# Reshaping a nanobody against the response regulator VraR

The target is the response regulator protein VraR from Mobiluncus, or possibly one domain of it. Its binding site is built mostly from helices and loops, mixing nonpolar patches, arginines and exposed backbone.

Target sequence: MRIGLVDDDGMVRRLLVDTLGREPDIDIVWDVDSGEAALEAFKSGPVEILLLDLQMPGMDGIETITEFQRRDEPPLIVVVSALTTLDKVRAAFRAGVVGFFMKEDDAGLIAQSLRRALRGELVFSPKCSQVVVARLTGLAADVAEGEEDVKSHGILSERELQVVRLVAEALENKQIASELDISVATVKKHVQSIMNKLGAKNRAGIVAEAFRAGLLQ

Starting nanobody (VHH), 123 residues: QVQLQESGGGLVQAGGSLRLSCTASGRTFRINAMGWFRQAPGKEREFVATVQWIGGITDYADSVKGRFTISRDNAKNTVYLQMNSLKPEDTAVYYCAAALIYLTTDPKDYNYWGQGTQVTVSS

Predicted structure:
Amino acid sequence: MRIGLVDDDGMVRRLLVDTLGREPDIDIVWDVDSGEAALEAFKSGPVEILLLDLQMPGMDGIETITEFQRRDEPPLIVVVSALTTLDKVRAAFRAGVVGFFMKEDDAGLIAQSLRRALRGELVFSPKCSQVVVARLTGLAADVAEGEEDVKSHGILSERELQVVRLVAEALENKQIASELDISVATVKKHVQSIMNKLGAKNRAGIVAEAFRAGLLQ
Amino acid sequence: QVQLQESGGGLVQAGGSLRLSCTASGRTFRINAMGWFRQAPGKEREFVATVQWIGGITDYADSVKGRFTISRDNAKNTVYLQMNSLKPEDTAVYYCAAALIYLTTDPKDYNYWGQGTQVTVSS
């Protein structure tokens, strides 16, 4: 797989080049220290995956992601970050990144996750998964509280997310109803709504799509 | 690499209804929004409607609010545009589009486009 790296920290960039470059199927095509340099390098050296730090001087990471997404054949974009705010995590997802890792994550974990991303999986480090779930839940709550009524096709509601978590624990509808103190009919309604919202065809599909969307750990 | 296939265009009388559909194939896991744009002869391509792929948040051009409804079937990778109370000024080629960016009305943010389907509203 062909990879481009963007990070203004020369030590981090060198470490990632050395460690990922040992993988037999990884070719680090270029590594640069700014968003502007990455956009230029991509013109003559297209890559399948862009590994990008959000916090850079000059053109910021979100702007860089957005500019890449406007190319004819944009790379898969995966963030590798030291520390970030909840707003930056949300902005990165809204800009269409397919993965999130912390700079202290193991390079072997990153490499395996990049292989999964090429196969169509959204990929997150264990440390980022809880932040991602909290953000997606908060985003859905913000939408639901701000306005809306019924027609909201936003992210799953708090109750729907509770149902998804219990489905992932292999509870049957009667057990879910008992756990949440609601009727079995209400659970069935939630399960159908969740399948529609996630594009799942069955209960196993709910779990798979919820993990793909970063709603479960 | 995402491919989009529209269907459902045609000729309809003013006040009538039509439903467009668009199916996405390929690397569809990347899609964050799908929408519809239209282009009348001699005019620029204009935004019609968009839907966020996960979560289902929608947005509409003012000229179609209350008449058009966008919806999605994520299991089929398909988006629909229900067009009601059609007017002659709705006559255009309608393009399905998919974006990697969350909920946008700017055509520059849409990476993948269908071939277009003609909608003609006669008076």

All structures and binding outcomes here are computed, not measured. Numbering runs sequentially along each chain, without an antibody scheme. Each round mutates the incumbent, the best design so far, and is judged against it. Mutated residues always belong to the nanobody, and their contact partners to the target.

## Round 1: F29I+L100F+I101L

Phe29 in CDR1 rests against target Leu76 and Gly120. In CDR3, Leu100 touches Gln69 and Pro74, while Ile101 touches Gln69 and Ala95. Together, the mutations are predicted to destabilize the complex greatly. No reliable pose emerges. All three positions stay hydrophobic, which suggests that shape matters too.

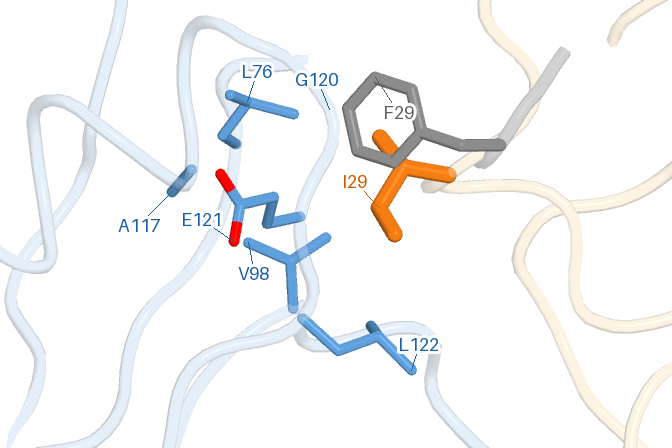
F29I, with the old side chain gray and the new one orange, beside target Leu76, Gly120 and Leu122 in blue. These views use one predicted model apiece and draw its polar contacts as dashes; the text follows the consensus of the predictions, so the two can differ.

## Round 2: F29V+R30D+G55E

Phe29 and Arg30 both lie against target Leu76, and Arg30 hydrogen-bonds to the Pro74 and Pro75 backbone. Gly55 in CDR2 has no steady partner. This set is computed to be highly unfavorable, and the nanobody cannot be placed confidently. One possible cause is that aspartate cannot donate hydrogen bonds to carbonyls as arginine does.

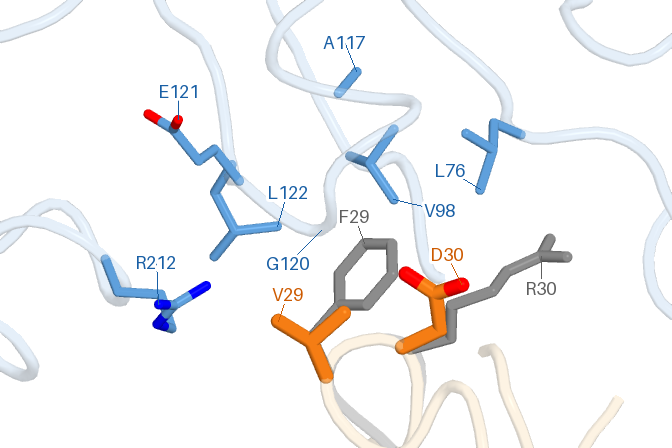
F29V+R30D, overlaid on the incumbent's pose near target Leu76, Gly120 and Arg212.

## Round 3: F29L+D109E+N111W

Phe29 contacts target Leu76 and Gly120, Asp109 forms a salt bridge with Arg70, and Asn111 bonds to the backbone of Gln69 and Arg71. Changing them is predicted to be very harmful. With the pose uncertain, the lost ring, longer acid and bulky tryptophan all remain suspects.

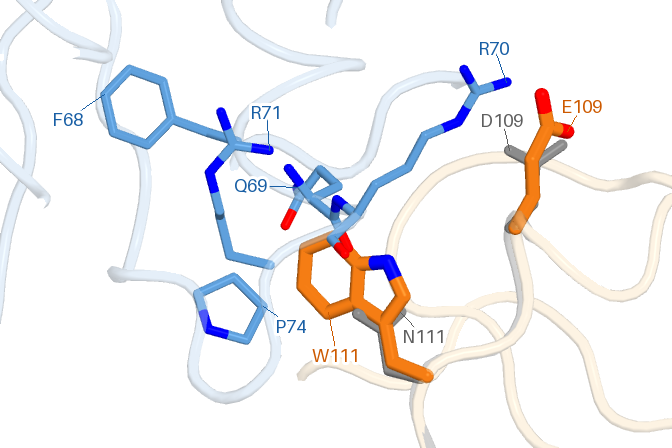
D109E+N111W, overlaid on the incumbent's pose near target Gln69, Arg70 and Arg71.

## Round 4: K108P

Lys108 in CDR3 only grazes target Arg70. Proline is predicted to be harmless but no improvement, so the incumbent stays. Pro108 also grazes Arg70, while the pose shifts and nanobody Ile54 meets target Leu198, Glu209 and Ala213. The lysine apparently contributes little.

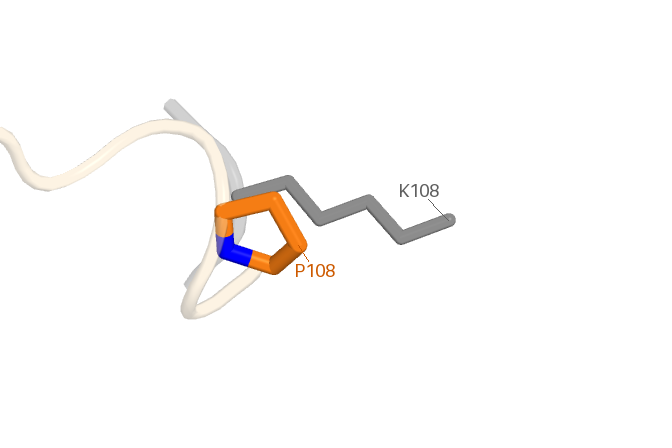
K108P, with no target residue close enough to draw.

## Round 5: I101L+K108R+D109I

Ile101 sits against target Gln69 and Ala95, while Lys108 brushes Arg70 and Asp109 pairs with its charge. The combination is predicted to destabilize the complex severely, leaving no dependable pose. Isoleucine cannot keep the salt bridge, a plausible cost, though Leu101 may share the blame.

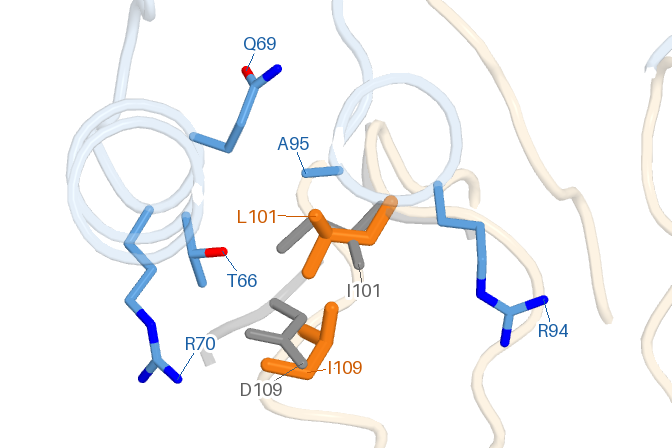
I101L+D109I beside target Gln69, Arg70 and Ala95.

## Round 6: F29R+G55D+K108L

Phe29 covers target Leu76 and Gly120, Gly55 lacks a steady contact, and Lys108 skims Arg70. The variant is computed to be unfavorable, and its placement is unclear. Charged arginine may suit the nonpolar Leu76 surface poorly, although its effect is not isolated.

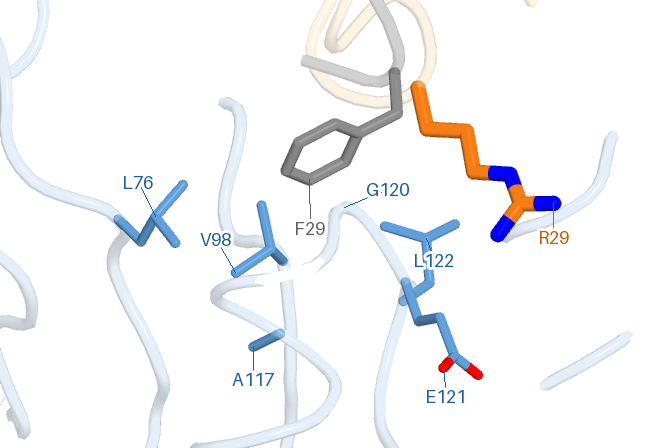
F29R beside target Leu76, Val98 and Gly120.

## Round 7: I57D

Ile57 in CDR2 makes no lasting contact with the target. Aspartate here is predicted to stabilize the complex, and I57D is carried forward. Asp57 just reaches target Lys151, while nanobody Phe29 gains packing against Glu121 and Leu122 and bonds through its backbone to Arg212. Attraction between acid and lysine may help settle the nanobody, though so faint a contact is only a partial explanation.

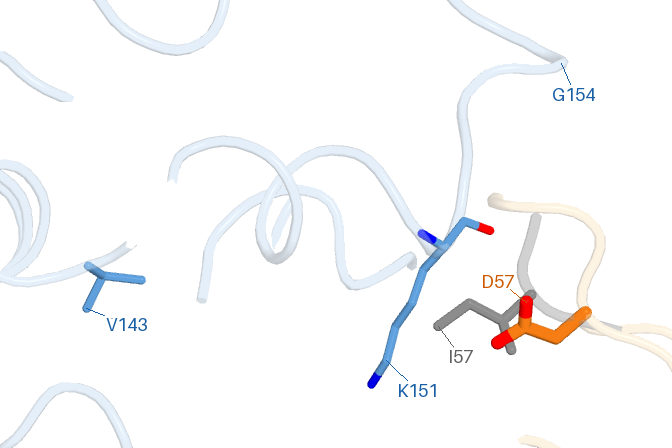
I57D beside target Val143, Lys151 and Gly154.

## Round 8: G55F+Y102F+D106R

Gly55 now brushes target Lys151, Ser152 and Ala213. Tyr102 lies against Arg94, their backbones hydrogen-bonded, and Asp106 has no steady partner. These mutations are predicted to be very harmful, and no trustworthy pose results. Crowding at 55, the missing hydroxyl at 102 or the charge reversal at 106 could each contribute.

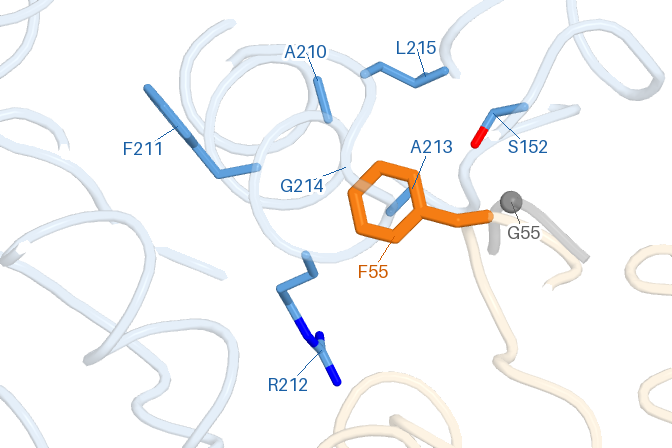
G55F, overlaid on the incumbent's pose near target Ser152, Ala213 and Leu215.

## Round 9: I54L+G55S+L100Y

Ile54 leans on target Leu198 and Ala213, Gly55 lightly touches Lys151, Ser152 and Ala213, and Leu100 meets Gln69 and Pro74. The trio is computed to be favorable and joins I57D in the incumbent.

Leu54 packs against target Ile155 and Leu198, and the backbones of Leu54 and Ser55 hydrogen-bond to those of Ile155 and Gly154, respectively. Ser55 also bonds to the Ala213 backbone and touches Leu215, while Tyr100 keeps the leucine's partners. Elsewhere, nanobody Asn32 switches its bond from the Phe93 backbone to that of Arg212, Gln52 and Tyr102 reach Ala213, and Phe29 leaves Val98 and Glu121. Backbone pairing along CDR2 probably helps, but no single mutation can take the credit.

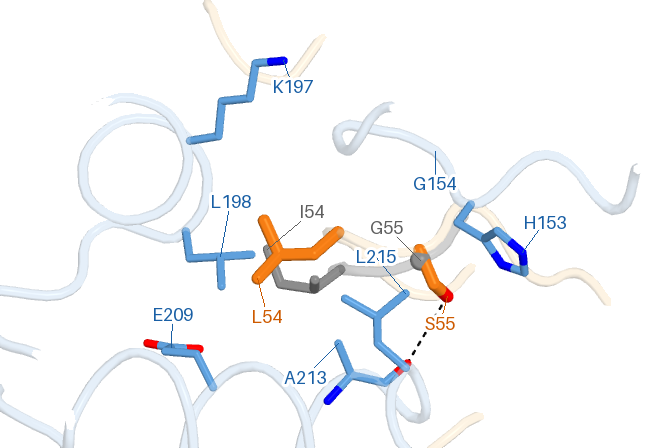
I54L+G55S beside target Gly154, Leu198, Ala213 and Leu215.

## Round 10: S55G+Y100L+K108E

Ser55 bonds to target Gly154 and Ala213, Tyr100 covers Gln69 and Pro74, and Lys108 now rests on Arg70. The two reversions and the charge swap are predicted to destabilize the complex. Leu100 keeps the same partners, but Gly55 and Glu108 make only glancing contacts, and nanobody Leu54 loses its backbone bond to Ile155. Serine may therefore hold CDR2 in place better than flexible glycine.

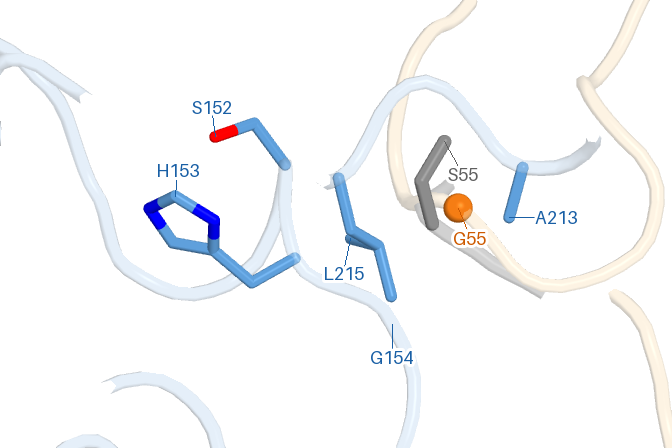
S55G beside target Gly154, Ala213 and Leu215.

## Round 11: Y102Q

Tyr102 pairs backbones with target Arg94 and presses against Arg94, Ala213 and Gly214. This lone mutation is computed to be highly unfavorable. Gln102 retains only the Arg94 contacts, the pose shifts, and nanobody Phe29, Arg30 and Asn32 lose their hydrogen bonds to target Arg212. The broad, rigid tyrosine probably bridges separate target segments in a way glutamine cannot.

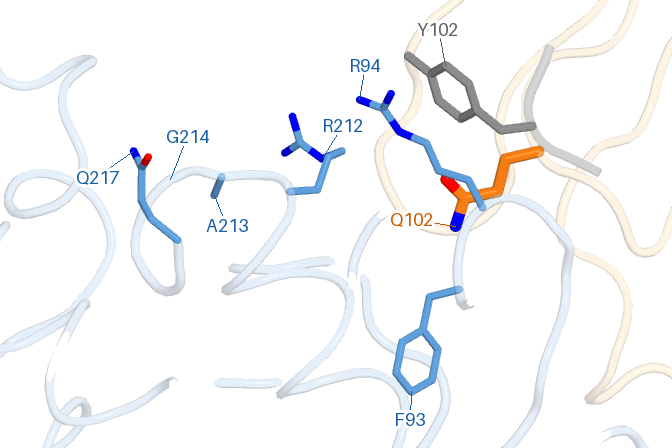
Y102Q beside target Arg94, Arg212, Ala213 and Gly214.

## Round 12: F29N+L54I+K108E

Phe29 lies on target Leu76 and Gly120, Leu54 on Ile155 and Leu198, and Lys108 on Arg70. Replacing them is predicted to be very harmful. Asn29 bonds to the Gly120 backbone but gives up the ring's packing. Ile54 still packs, yet positions 54 and 55 lose their backbone pairing, perhaps because isoleucine branches close to the main chain. A new salt bridge from Glu108 to Arg70 apparently cannot compensate.

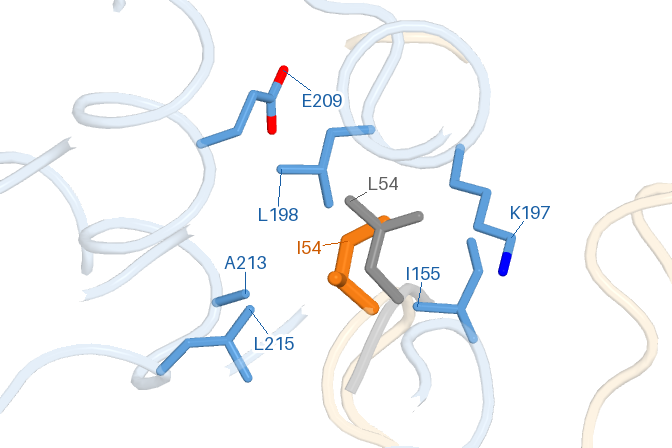
L54I beside target Ile155, Leu198 and Ala213.

## Round 13: Q52K+L54M+Y102F

Gln52 touches target Ala213, Leu54 fits against Ile155 and Leu198, and Tyr102 spans Arg94, Ala213 and Gly214. This variant is predicted to destabilize the complex greatly, with no reliable contacts to explain why. Sharing Y102F with round 8 hints at a role for the hydroxyl without establishing one.

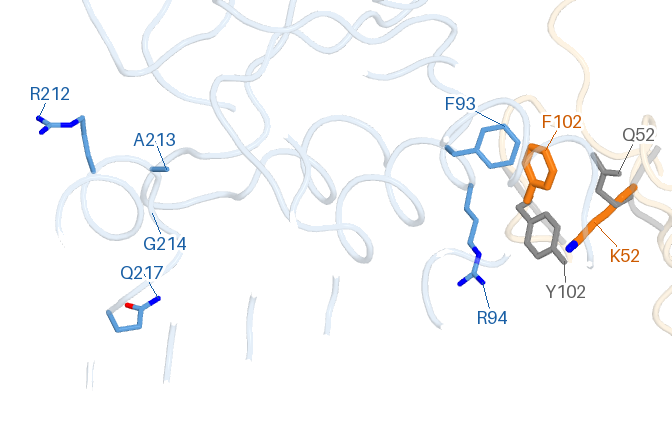
Q52K+Y102F beside target Arg94, Arg212 and Ala213.

## Round 14: I101F

Ile101 nestles against target Gln69 and Ala95. Phenylalanine alone is predicted to be very harmful. The ring keeps those partners and adds Thr66, but nanobody Phe29, Arg30 and Asn32 lose their bonds to target Arg212, as in round 11. Extra bulk in CDR3 seems to disturb the seating of CDR1, so a local gain can carry a larger cost elsewhere.

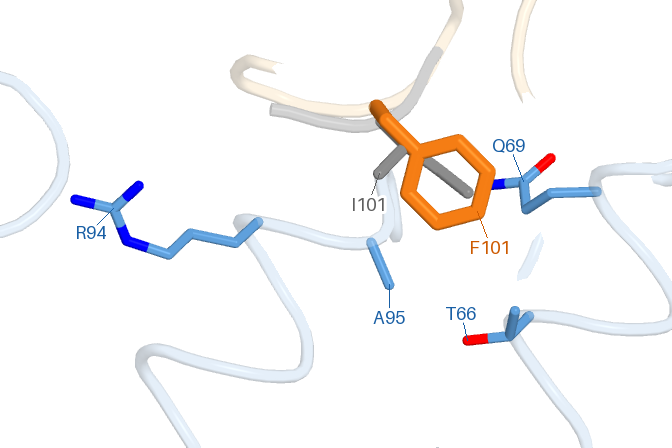
I101F beside target Thr66, Gln69 and Ala95.

## Round 15: R30M+Q52M+K108Q

Arg30 hydrogen-bonds to target Gln69, Pro74, Pro75 and Arg212, while Gln52 contacts Ala213 and Lys108 contacts Arg70. The result is computed to be strongly unfavorable, without a convincing pose. Methionine's side chain cannot donate hydrogen bonds, making the loss of Arg30 a likely contributor.

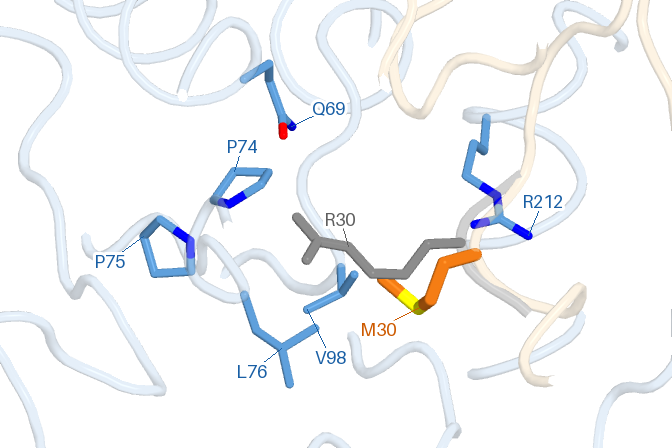
R30M, overlaid on the incumbent's pose near target Gln69, Pro74 and Pro75.

## Round 16: A33S+D106Y+K108P

Ala33 in CDR1 has no steady partner, Asp106 now forms a salt bridge with target Arg70, and Lys108 rests against that same arginine. These mutations are predicted to be helpful, and all three enter the incumbent.

Tyr106 packs against Arg70, Pro108 grazes it, and Ser33 makes no steady contact. An aromatic ring can lie along arginine's flat charged group, which may complement the salt bridge that nanobody Asp109 still supplies. K108P alone makes little difference in round 4, but in another background, so the credit stays with the set.

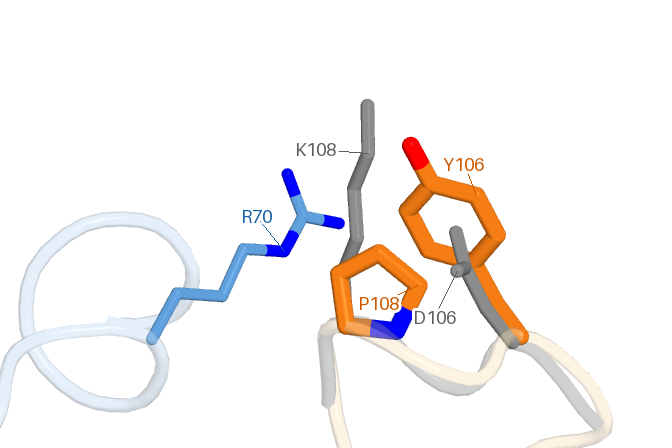
D106Y+K108P beside target Arg70.

## Round 17: R27G+L54G+D109Q

Arg27 in CDR1 bonds to the backbone of target Leu118, Leu54 contacts Ile155, Leu198 and Ala213, and Asp109 pairs with Arg70. The changes are predicted to destabilize the complex severely, and the pose is unresolved. Removing two side chains and neutralizing a third plausibly weakens all three CDRs' hold at once.

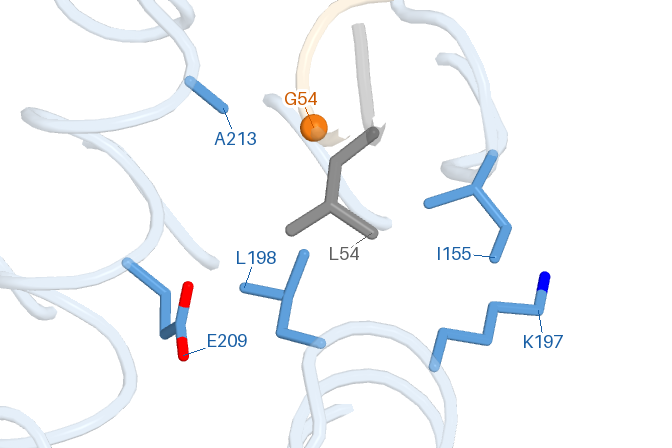
L54G, overlaid on the incumbent's pose near target Ile155, Leu198 and Ala213.

## The final design

The best design comes from round 16 and carries A33S+I54L+G55S+I57D+L100Y+D106Y+K108P. It is computed to be far more favorable than the start, with a confidently predicted interface.

Final sequence: QVQLQESGGGLVQAGGSLRLSCTASGRTFRINSMGWFRQAPGKEREFVATVQWLSGDTDYADSVKGRFTISRDNAKNTVYLQMNSLKPEDTAVYYCAAAYIYLTTYPPDYNYWGQGTQVTVSS

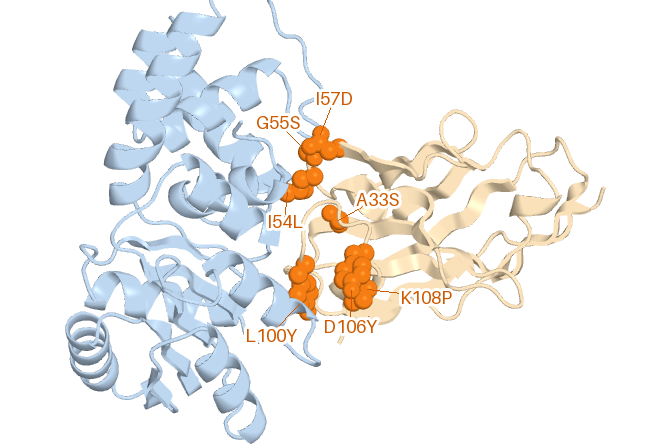
The final complex, with the target pale blue, the nanobody pale orange and side chains that differ from the start as orange spheres.

## What this target wants from a binder

In CDR1, the predictions favor an aromatic Phe29 against target Leu76, Gly120 and Leu122, and a hydrogen-bond donor, Arg30, at the Pro74 and Pro75 backbone. Both join nanobody Asn32 in holding target Arg212.

In CDR2, they favor nonpolar Leu54 and small, polar Ser55, paired with the backbone of target Ile155 and Gly154, plus an acid at 57 near target Lys151.

In CDR3, they favor compact Ile101 against target Ala95, Tyr102 spanning Arg94 and Ala213, and Tyr106 with acidic Asp109 around Arg70. Tyr100 covers target Gln69 and Pro74, and position 108 tolerates proline.

The clearest things to avoid are phenylalanine at 101 and glutamine at 102, each predicted to be very harmful alone. Replacing nanobody Phe29, Arg30, Leu54 or Asp109 is also disfavored, though that evidence comes only from combined mutations.